Designing a nanobody against EutQ

How does a binder hold a surface made of loops and a short stretch of strand, where acidic side chains and exposed backbone lie among small nonpolar patches? Polar groups give up water when they are covered and need partners in return, while nonpolar groups need a close fit. This is the problem posed by our site on the ethanolamine utilization protein EutQ from Paracoccus.

The target sequence is: MEIAPMDTPGVNAFLQDVVGADNPDKPITCGFFRLEASAEPLVYTYDYDETKLILEGEITVSDGTNSIDATAGDVLLLPKGATVTFTTKTAGKAYVCGARLRDTA

The starting nanobody is: EVQLVESGGGLVQTGDSLRLSCAASGSTSGIIYMAWFRQAPGKQRELVARVNYDGRAYYADFAKVRFTISRDTAKQTVYLQMSSLRPEDTAVYYCAVRTRSGKYWGQGTQVTVSS

Folding the sequences together gives this model.
Amino acid sequence: MEIAPMDTPGVNAFLQDVVGADNPDKPITCGFFRLEASAEPLVYTYDYDETKLILEGEITVSDGTNSIDATAGDVLLLPKGATVTFTTKTAGKAYVCGARLRDTA
Amino acid sequence: EVQLVESGGGLVQTGDSLRLSCAASGSTSGIIYMAWFRQAPGKQRELVARVNYDGRAYYADFAKVRFTISRDTAKQTVYLQMSSLRPEDTAVYYCAVRTRSGKYWGQGTQVTVSS
Repeated sequence: MEIAPMDTPGVNAFLQDVVGADNPDKPITCGFFRLEASAEPLVYTYDYDETKLILEGEITVSDGTNSIDATAGDVLLLPKGATVTFTTKTAGKAYVCGARLRDTA
Repeated sequence: EVQLVESGGGLVQTGDSLRLSCAASGSTSGIIYMAWFRQAPGKQRELVARVNYDGRAYYADFAKVRFTISRDTAKQTVYLQMSSLRPEDTAVYYCAVRTRSGKYWGQGTQVTVSS
């Protein structure tokens, strides 16, 4: 499966939605996320809940107060309302599941 | 922080063209992408097209041939040129803008295509 670029300035991040349930009240969309070392951190504000399962590599996740280094097998919850910063020293890949309609990230 | 105003919708006949416009105002310096979505009665809201900060465009399969997204960076306005309209294109069309701080939606403009 090909992971498409997110086209965020200064950030080498990629997201491809692959499947989803199109229930407007309870949407679920799943896909794959990849982050590569970048000139800028990926800063993202969630207007939906999302989980990430880290598949490969490492991704550092920060909310401005706390920071964690996530590696393969780690599961993260990124709650609605959060602004988080994603970085990596090398690269990281994750499976994601978001409570949102497809293509709305 | 960002306000979006859509215009250009209306009632047209099969085969007609329409151009939708969406003007963004407020804190527009951080726009990552501007996009058009549509929602037909009884259906999910779906992406029509997206144009990123660097001008690259992405289209849903149904839109690739008949629709063109573009933006005027000076006016912070995104357009959707729709050609060869069909009754199945009948929907409310919504403008959306992604910034680092969140996503913003317009109120929508109705497009109705009669047979």

All structures here are modeled, and the effects on binding are estimates that no experiment has tested. Numbering is sequential along each chain, with no antibody scheme. Each mutant is made from, and compared with, the best design so far, called the parent sequence.

We begin with valine in place of Ile32 in CDR1 and aspartate in place of Asn52 in CDR2, a variant predicted to bind worse. In the parent sequence, Ile32 rests against the target's Thr8 and Asn52 hydrogen bonds to its Asp7. The mutant cannot be placed reliably on the target. Valine shortens the reach and aspartate brings acid next to acid, so either could be responsible.

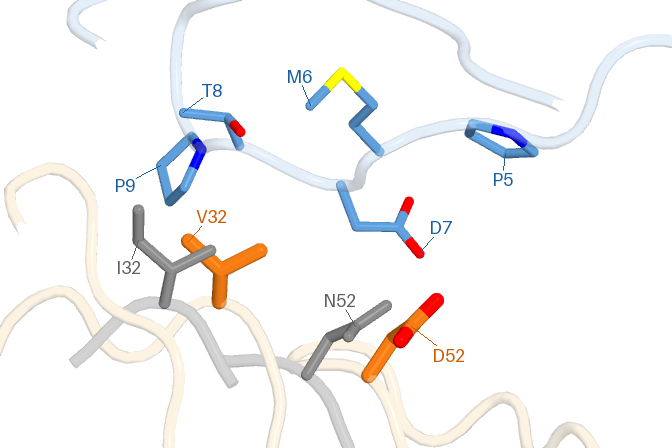
Val32 and Asp52 near target Asp7 and Thr8, with old side chains gray, new ones orange and target residues blue. Throughout, dashed lines are the polar contacts of just the one model drawn; a bond that most other predictions lack is treated as absent in the text.

Per the model, arginine in place of Tyr53 with asparagine in place of Arg56, both in CDR2, probably leaves affinity about the same. Tyr53 lies against target Asp7, Thr8 and Pro9, whereas Arg53 keeps only Pro9. The salt bridge from Arg56 to target Asp7 disappears, as does the contact of binder Ile32 with Thr8. Perhaps keeping a positive charge in the loop offsets these losses.

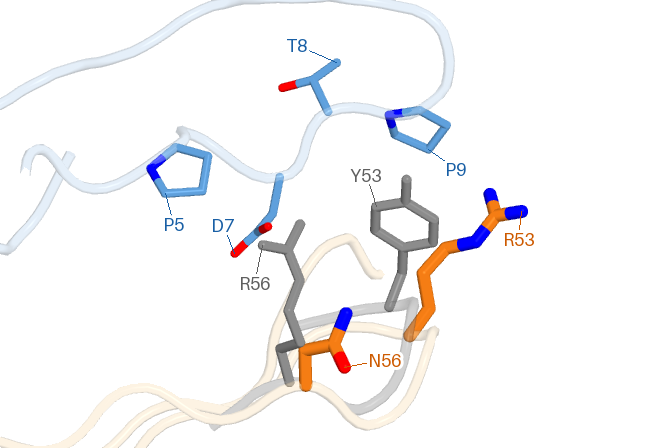
Arg53 and Asn56 near target Pro5, Asp7, Thr8 and Pro9.

With phenylalanine in place of Tyr53 and leucine in place of Arg98 in CDR3, predicted binding is worse. Arg98 lies against the target's Tyr44 and hydrogen bonds to it, a bond that leucine's side chain cannot make. Phenylalanine keeps the ring at 53 but drops the hydroxyl. No dependable complex emerges, and the two effects cannot be separated.

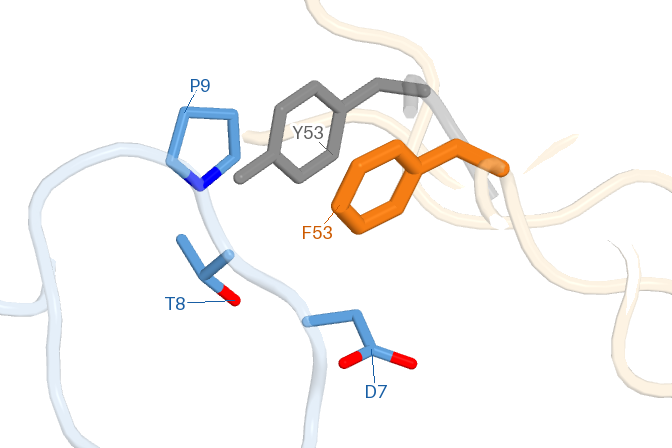
Phenylalanine in place of Tyr53, beside target Asp7, Thr8 and Pro9.

Next the binder receives phenylalanine in place of Ile32 and asparagine in place of Tyr53. The expected outcome for binding is a decline. Both original residues touch the target loop around Thr8, and the mutant's position is uncertain. A rigid ring may crowd that loop at 32, or a small amide may cover too little of it at 53.

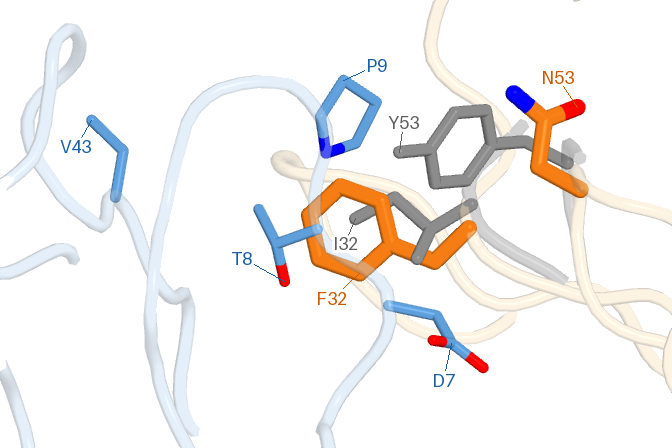
Phe32 and Asn53 near target Asp7, Thr8, Pro9 and Val43.

The variant with glutamate in place of Arg98 probably binds worse. Here a single edit is enough to leave the model without a convincing complex. Glutamate replaces the long hydrogen bond donor at target Tyr44 with a shorter acceptor, and puts negative charge near target Asp47. We can infer that arginine's reach, charge or donor groups matter.

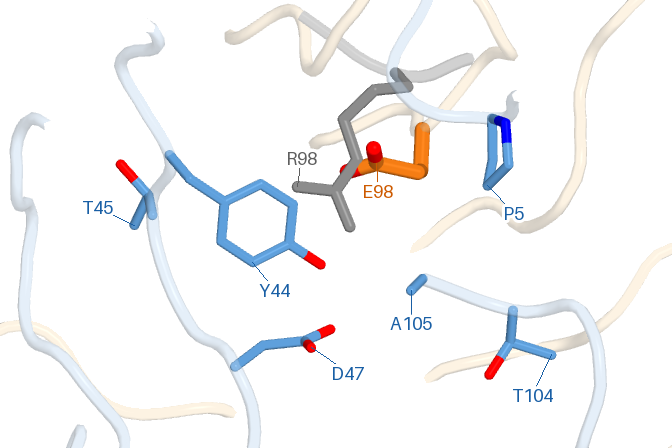
Glutamate in place of Arg98, near target Tyr44, Asp47, Thr104 and Ala105.

Per the model, valine in place of Tyr58 in CDR2 with threonine in place of Arg98 lowers affinity. Tyr58 only grazes target Pro5 and Asp7, so it has little direct contact to lose. Threonine can hydrogen bond, but is probably too short to meet target Tyr44 as arginine does. The binding mode is unresolved, and suspicion falls mainly on position 98.

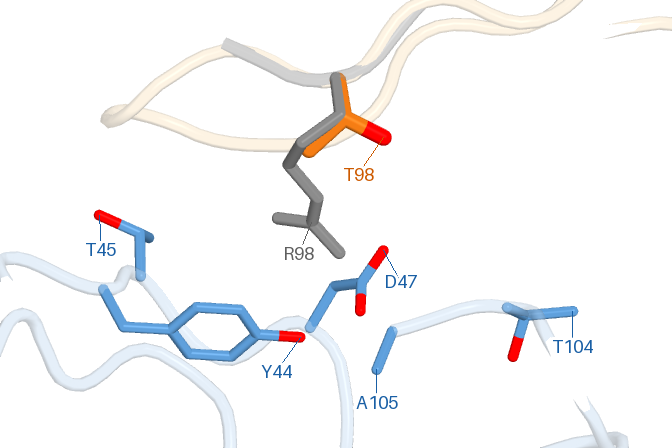
Threonine in place of Arg98, laid onto the parent pose near target Tyr44, Thr45 and Asp47.

With leucine in place of Arg50 in CDR2 and isoleucine in place of Arg98, modeled binding is worse, again with no trustworthy placement. Arg50 sits at the edge of contact with target Pro5 and Asp7, and Arg98 engages target Tyr44. The pair of edits strips positive charge from a face that meets an acidic site. Acidic, small polar and nonpolar replacements at 98 have now all accompanied a predicted decline.

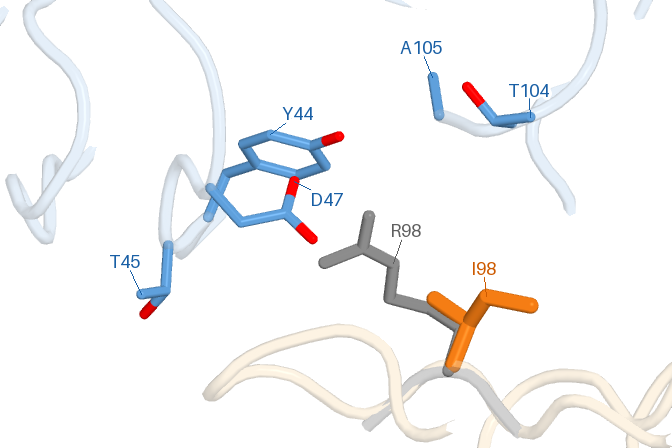
Isoleucine in place of Arg98, laid onto the parent pose near target Tyr44, Thr45 and Asp47.

Now lysine goes in place of Tyr58, and the predicted outcome is essentially no change. Where tyrosine brushes target Pro5 and Asp7, lysine forms a salt bridge with target Asp103. In CDR3, the backbone hydrogen bond to target Thr45 passes from Arg100 to Ser101, and Arg100 bonds to the backbone of target Pro9. The new salt bridge may only repay the water it displaces. We still keep the starting sequence.

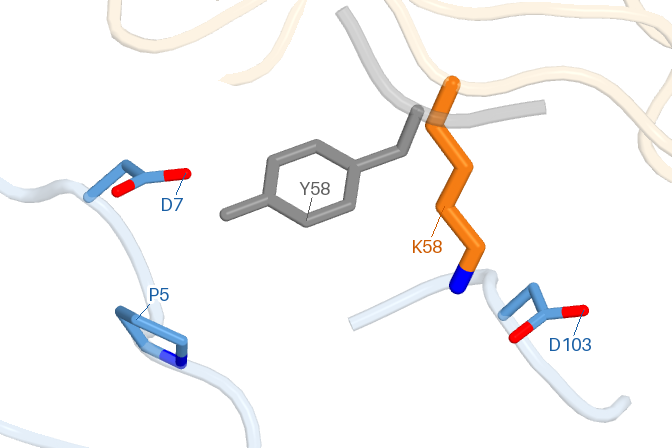
Lysine in place of Tyr58, with target Pro5, Asp7 and Asp103.

The variant with alanine in place of Asn52 and leucine in place of Lys103 in CDR3 is predicted to bind better. Both residues give up hydrogen bonds, to target Asp7 and to the backbone of target Thr104 respectively, yet stay in contact with those partners. Binder Ile32 now meets Asp7, and framework residues Phe37 and Arg45 meet target Leu101. Closer nonpolar packing plausibly outweighs the lost bonds. Both edits enter the parent sequence.

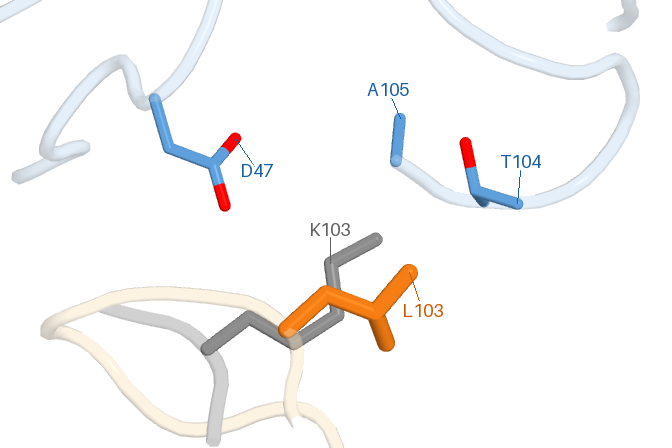
Leucine in place of Lys103, near target Asp47, Thr104 and Ala105.

Per the model, lysine in place of Ala52 with lysine in place of Leu103 lowers affinity sharply. Alanine sits against target Asp7 and leucine against target Thr104, while the mutant finds no credible fit. Lysine at 103 was compatible with a defined complex in the starting design, which points toward position 52. Although its charge complements Asp7, lysine may be too long for that space.

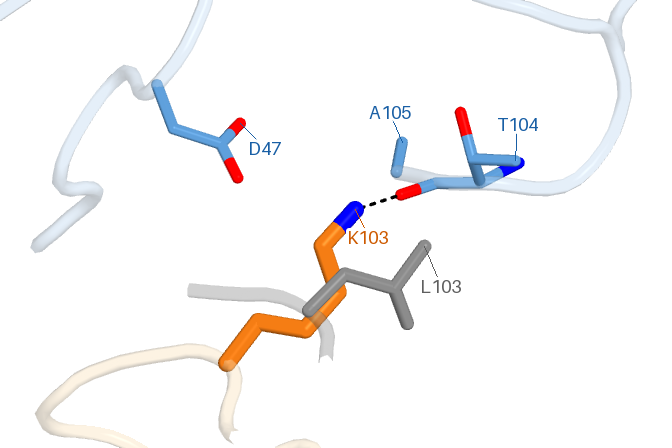
Lysine in place of Leu103, near target Asp47, Thr104 and Ala105.

With leucine in place of Tyr53 and glutamine in place of Arg100, predicted binding is about the same. Leucine loses tyrosine's contact with target Asp7 and Pro9. Gln100 lies against target Val43 and still bonds through its backbone to target Thr45, as a main chain can with many different side chains. Gain and loss may cancel, or both may be small. Neither edit is kept.

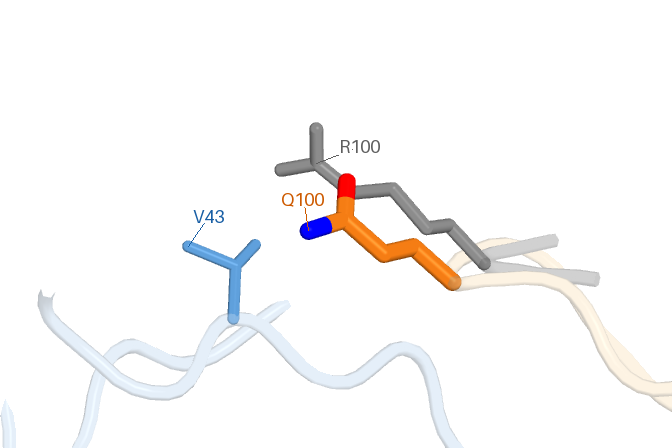
Glutamine in place of Arg100, beside target Val43.

The binder next takes tryptophan in place of Arg50 and phenylalanine in place of Tyr53. The computed outcome for binding is a steep decline, with no reliable complex. In this parent sequence, Arg50 hydrogen bonds to the backbone of target Pro5 and forms a salt bridge with target Asp7. Tryptophan is bulky and uncharged. Since position 53 has accepted larger chemical changes, the loss of Arg50 is the likelier cause.

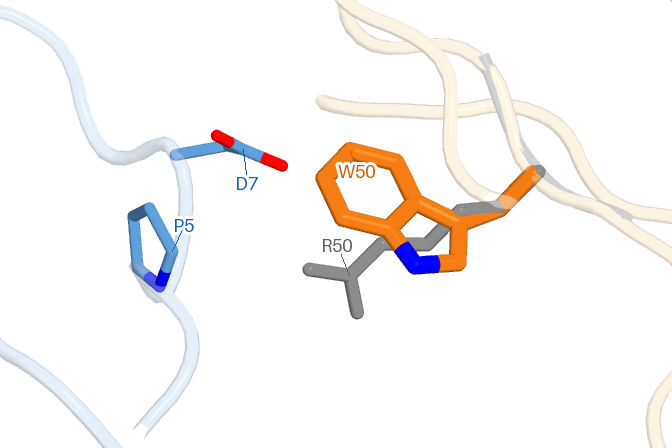
Tryptophan in place of Arg50, laid onto the parent pose near target Pro5 and Asp7.

The variant with asparagine in place of Asp54 in CDR2 and tyrosine in place of Ser101 in CDR3 is expected to bind far better. Direct contacts explain little: Asn54 just reaches target Asp7, which Asp54 did not steadily touch, and Tyr101 skims target Thr45 as serine did. Elsewhere, binder Tyr33 settles against target Ala105, Arg56 meets target Pro5, and Arg100 gains a backbone-to-backbone bond with Thr45. Removing an acid near Asp7 may relieve repulsion, but neither edit is tested alone. Both are carried forward.

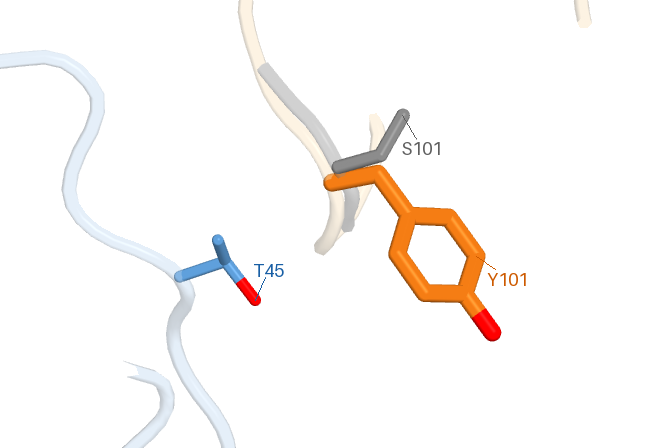
Tyrosine in place of Ser101, beside target Thr45.

Per the model, lysine in place of Leu103, this time alone, lowers affinity. Lysine keeps the contact with target Thr104 and restores the hydrogen bond to its backbone, but the salt bridge from binder Arg50 to target Asp7 is lost. This isolates a preference for leucine, perhaps because partly burying a charge costs more than the bond returns.

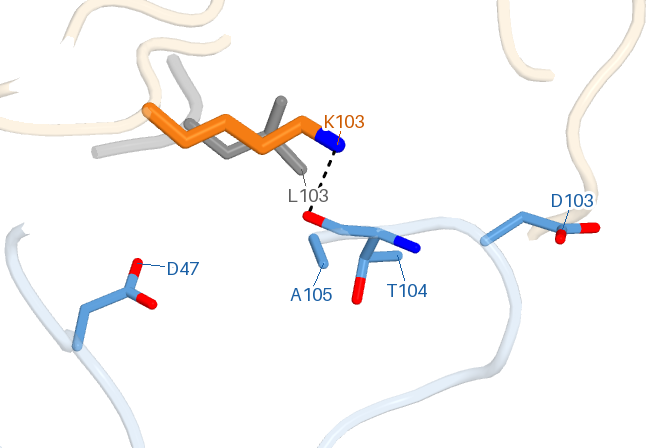
Lysine in place of Leu103, among target Asp47, Asp103, Thr104 and Ala105.

With isoleucine in place of Tyr33 in CDR1, binding is predicted to be worse. Tyrosine lies against target Ala105 and hydrogen bonds to its backbone, whereas isoleucine makes only a glancing contact with target Met6. Binder Arg50 and Tyr58 also lose their polar links to target Asp7. The long ring and its hydroxyl therefore seem to help seat the wider interface.

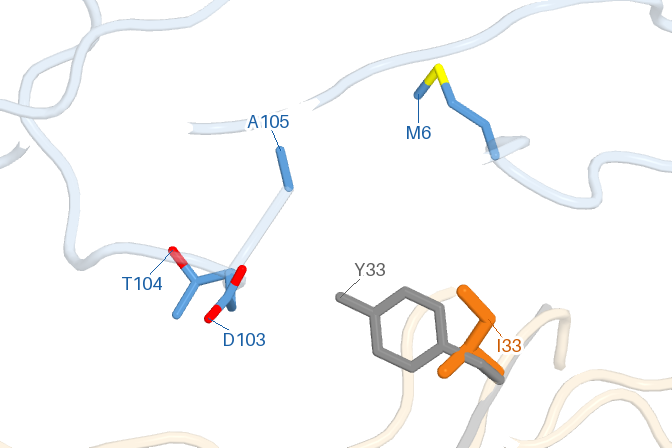
Isoleucine in place of Tyr33, near target Met6, Thr104 and Ala105.

Glutamine now goes in place of Tyr58, and the predicted outcome is an improvement. In this parent sequence tyrosine covers target Pro5 and hydrogen bonds to target Asp7, while glutamine scarcely reaches target Ala4. The contacts do not explain the gain, though a slimmer, flexible side chain might ease crowding. Gln58 joins the parent sequence.

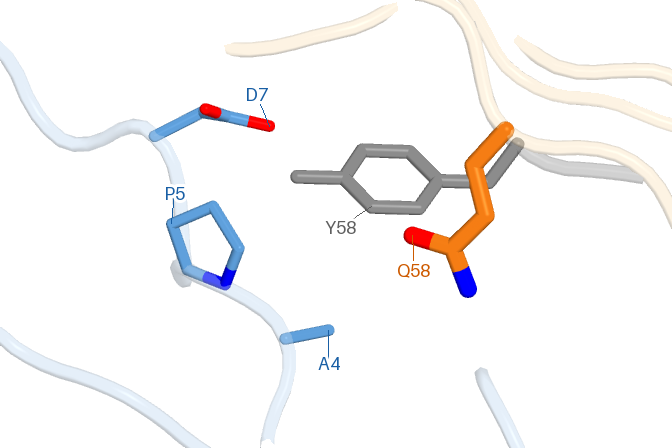
Glutamine in place of Tyr58, with target Ala4, Pro5 and Asp7.

The variant with threonine in place of Ala57 in CDR2 and lysine in place of Leu103 probably binds worse. Neither residue at 57 makes lasting contact with the target. Lysine again touches target Thr104 and bonds to its backbone. Because lysine alone gave a predicted decline earlier, it could account for this one.

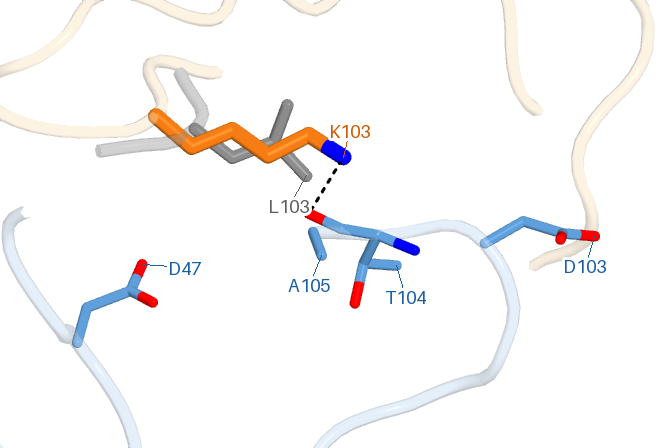
Lysine in place of Leu103, with target Asp47, Asp103, Thr104 and Ala105.

Per the model, tyrosine in place of Asn54 with phenylalanine in place of Arg56 greatly lowers affinity, and no clear binding mode remains. Asn54 lightly touches target Asp7, while Arg56 forms a salt bridge with it and lies against target Pro5. An earlier mutant tolerated losing Arg56, but gained an arginine nearby. Here, uncompensated loss of charge or crowding by the rings may be responsible.

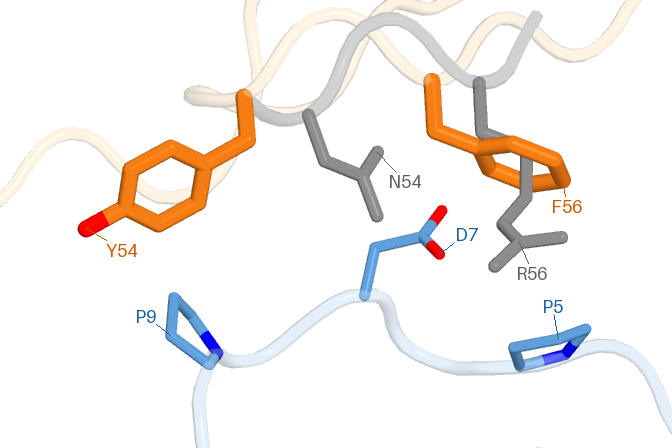
Tyr54 and Phe56 near target Pro5, Asp7 and Pro9.

The best design overall carries Ala52, Asn54, Gln58, Tyr101 and Leu103. It is predicted to bind far better than the start, with a confidently modeled interface.

Its sequence is: EVQLVESGGGLVQTGDSLRLSCAASGSTSGIIYMAWFRQAPGKQRELVARVAYNGRAQYADFAKVRFTISRDTAKQTVYLQMSSLRPEDTAVYYCAVRTRYGLYWGQGTQVTVSS

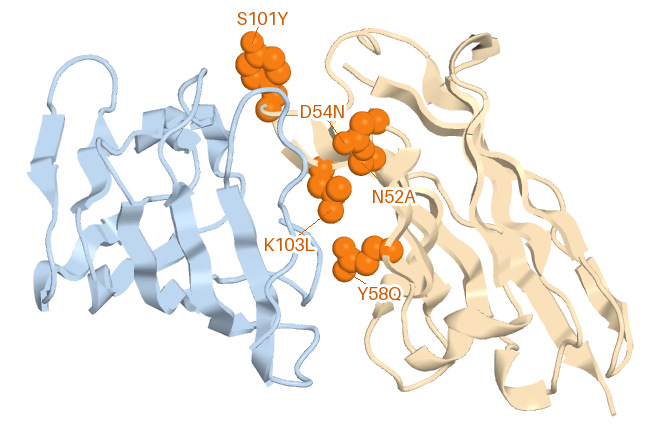
The final complex, with the target pale blue, the binder pale orange and side chains that differ from the start as orange spheres.

What does this target want? Around its Asp7, the predictions favor binder arginines at 50 and 56, a small residue at 52 and a neutral amide at 54, although these preferences come from paired edits. Single edits give firmer support to arginine at 98 against target Tyr44, tyrosine at 33 against target Ala105, leucine at 103 against target Thr104, and glutamine over tyrosine at 58. Binder Ile32 and Tyr53 cover the Asp7 loop, the backbone at 100 pairs with target Thr45, and framework residues Phe37, Arg45 and Leu47 pack along the target's stretch from Leu101 to Thr104.

The predictions argue against acids facing the target's acids, bulky additions beside its Asp7, and any of the tested replacements for binder Arg98. They also caution against adding a hydrogen bond or salt bridge for its own sake, since its value appears to depend on how the rest of the interface fits.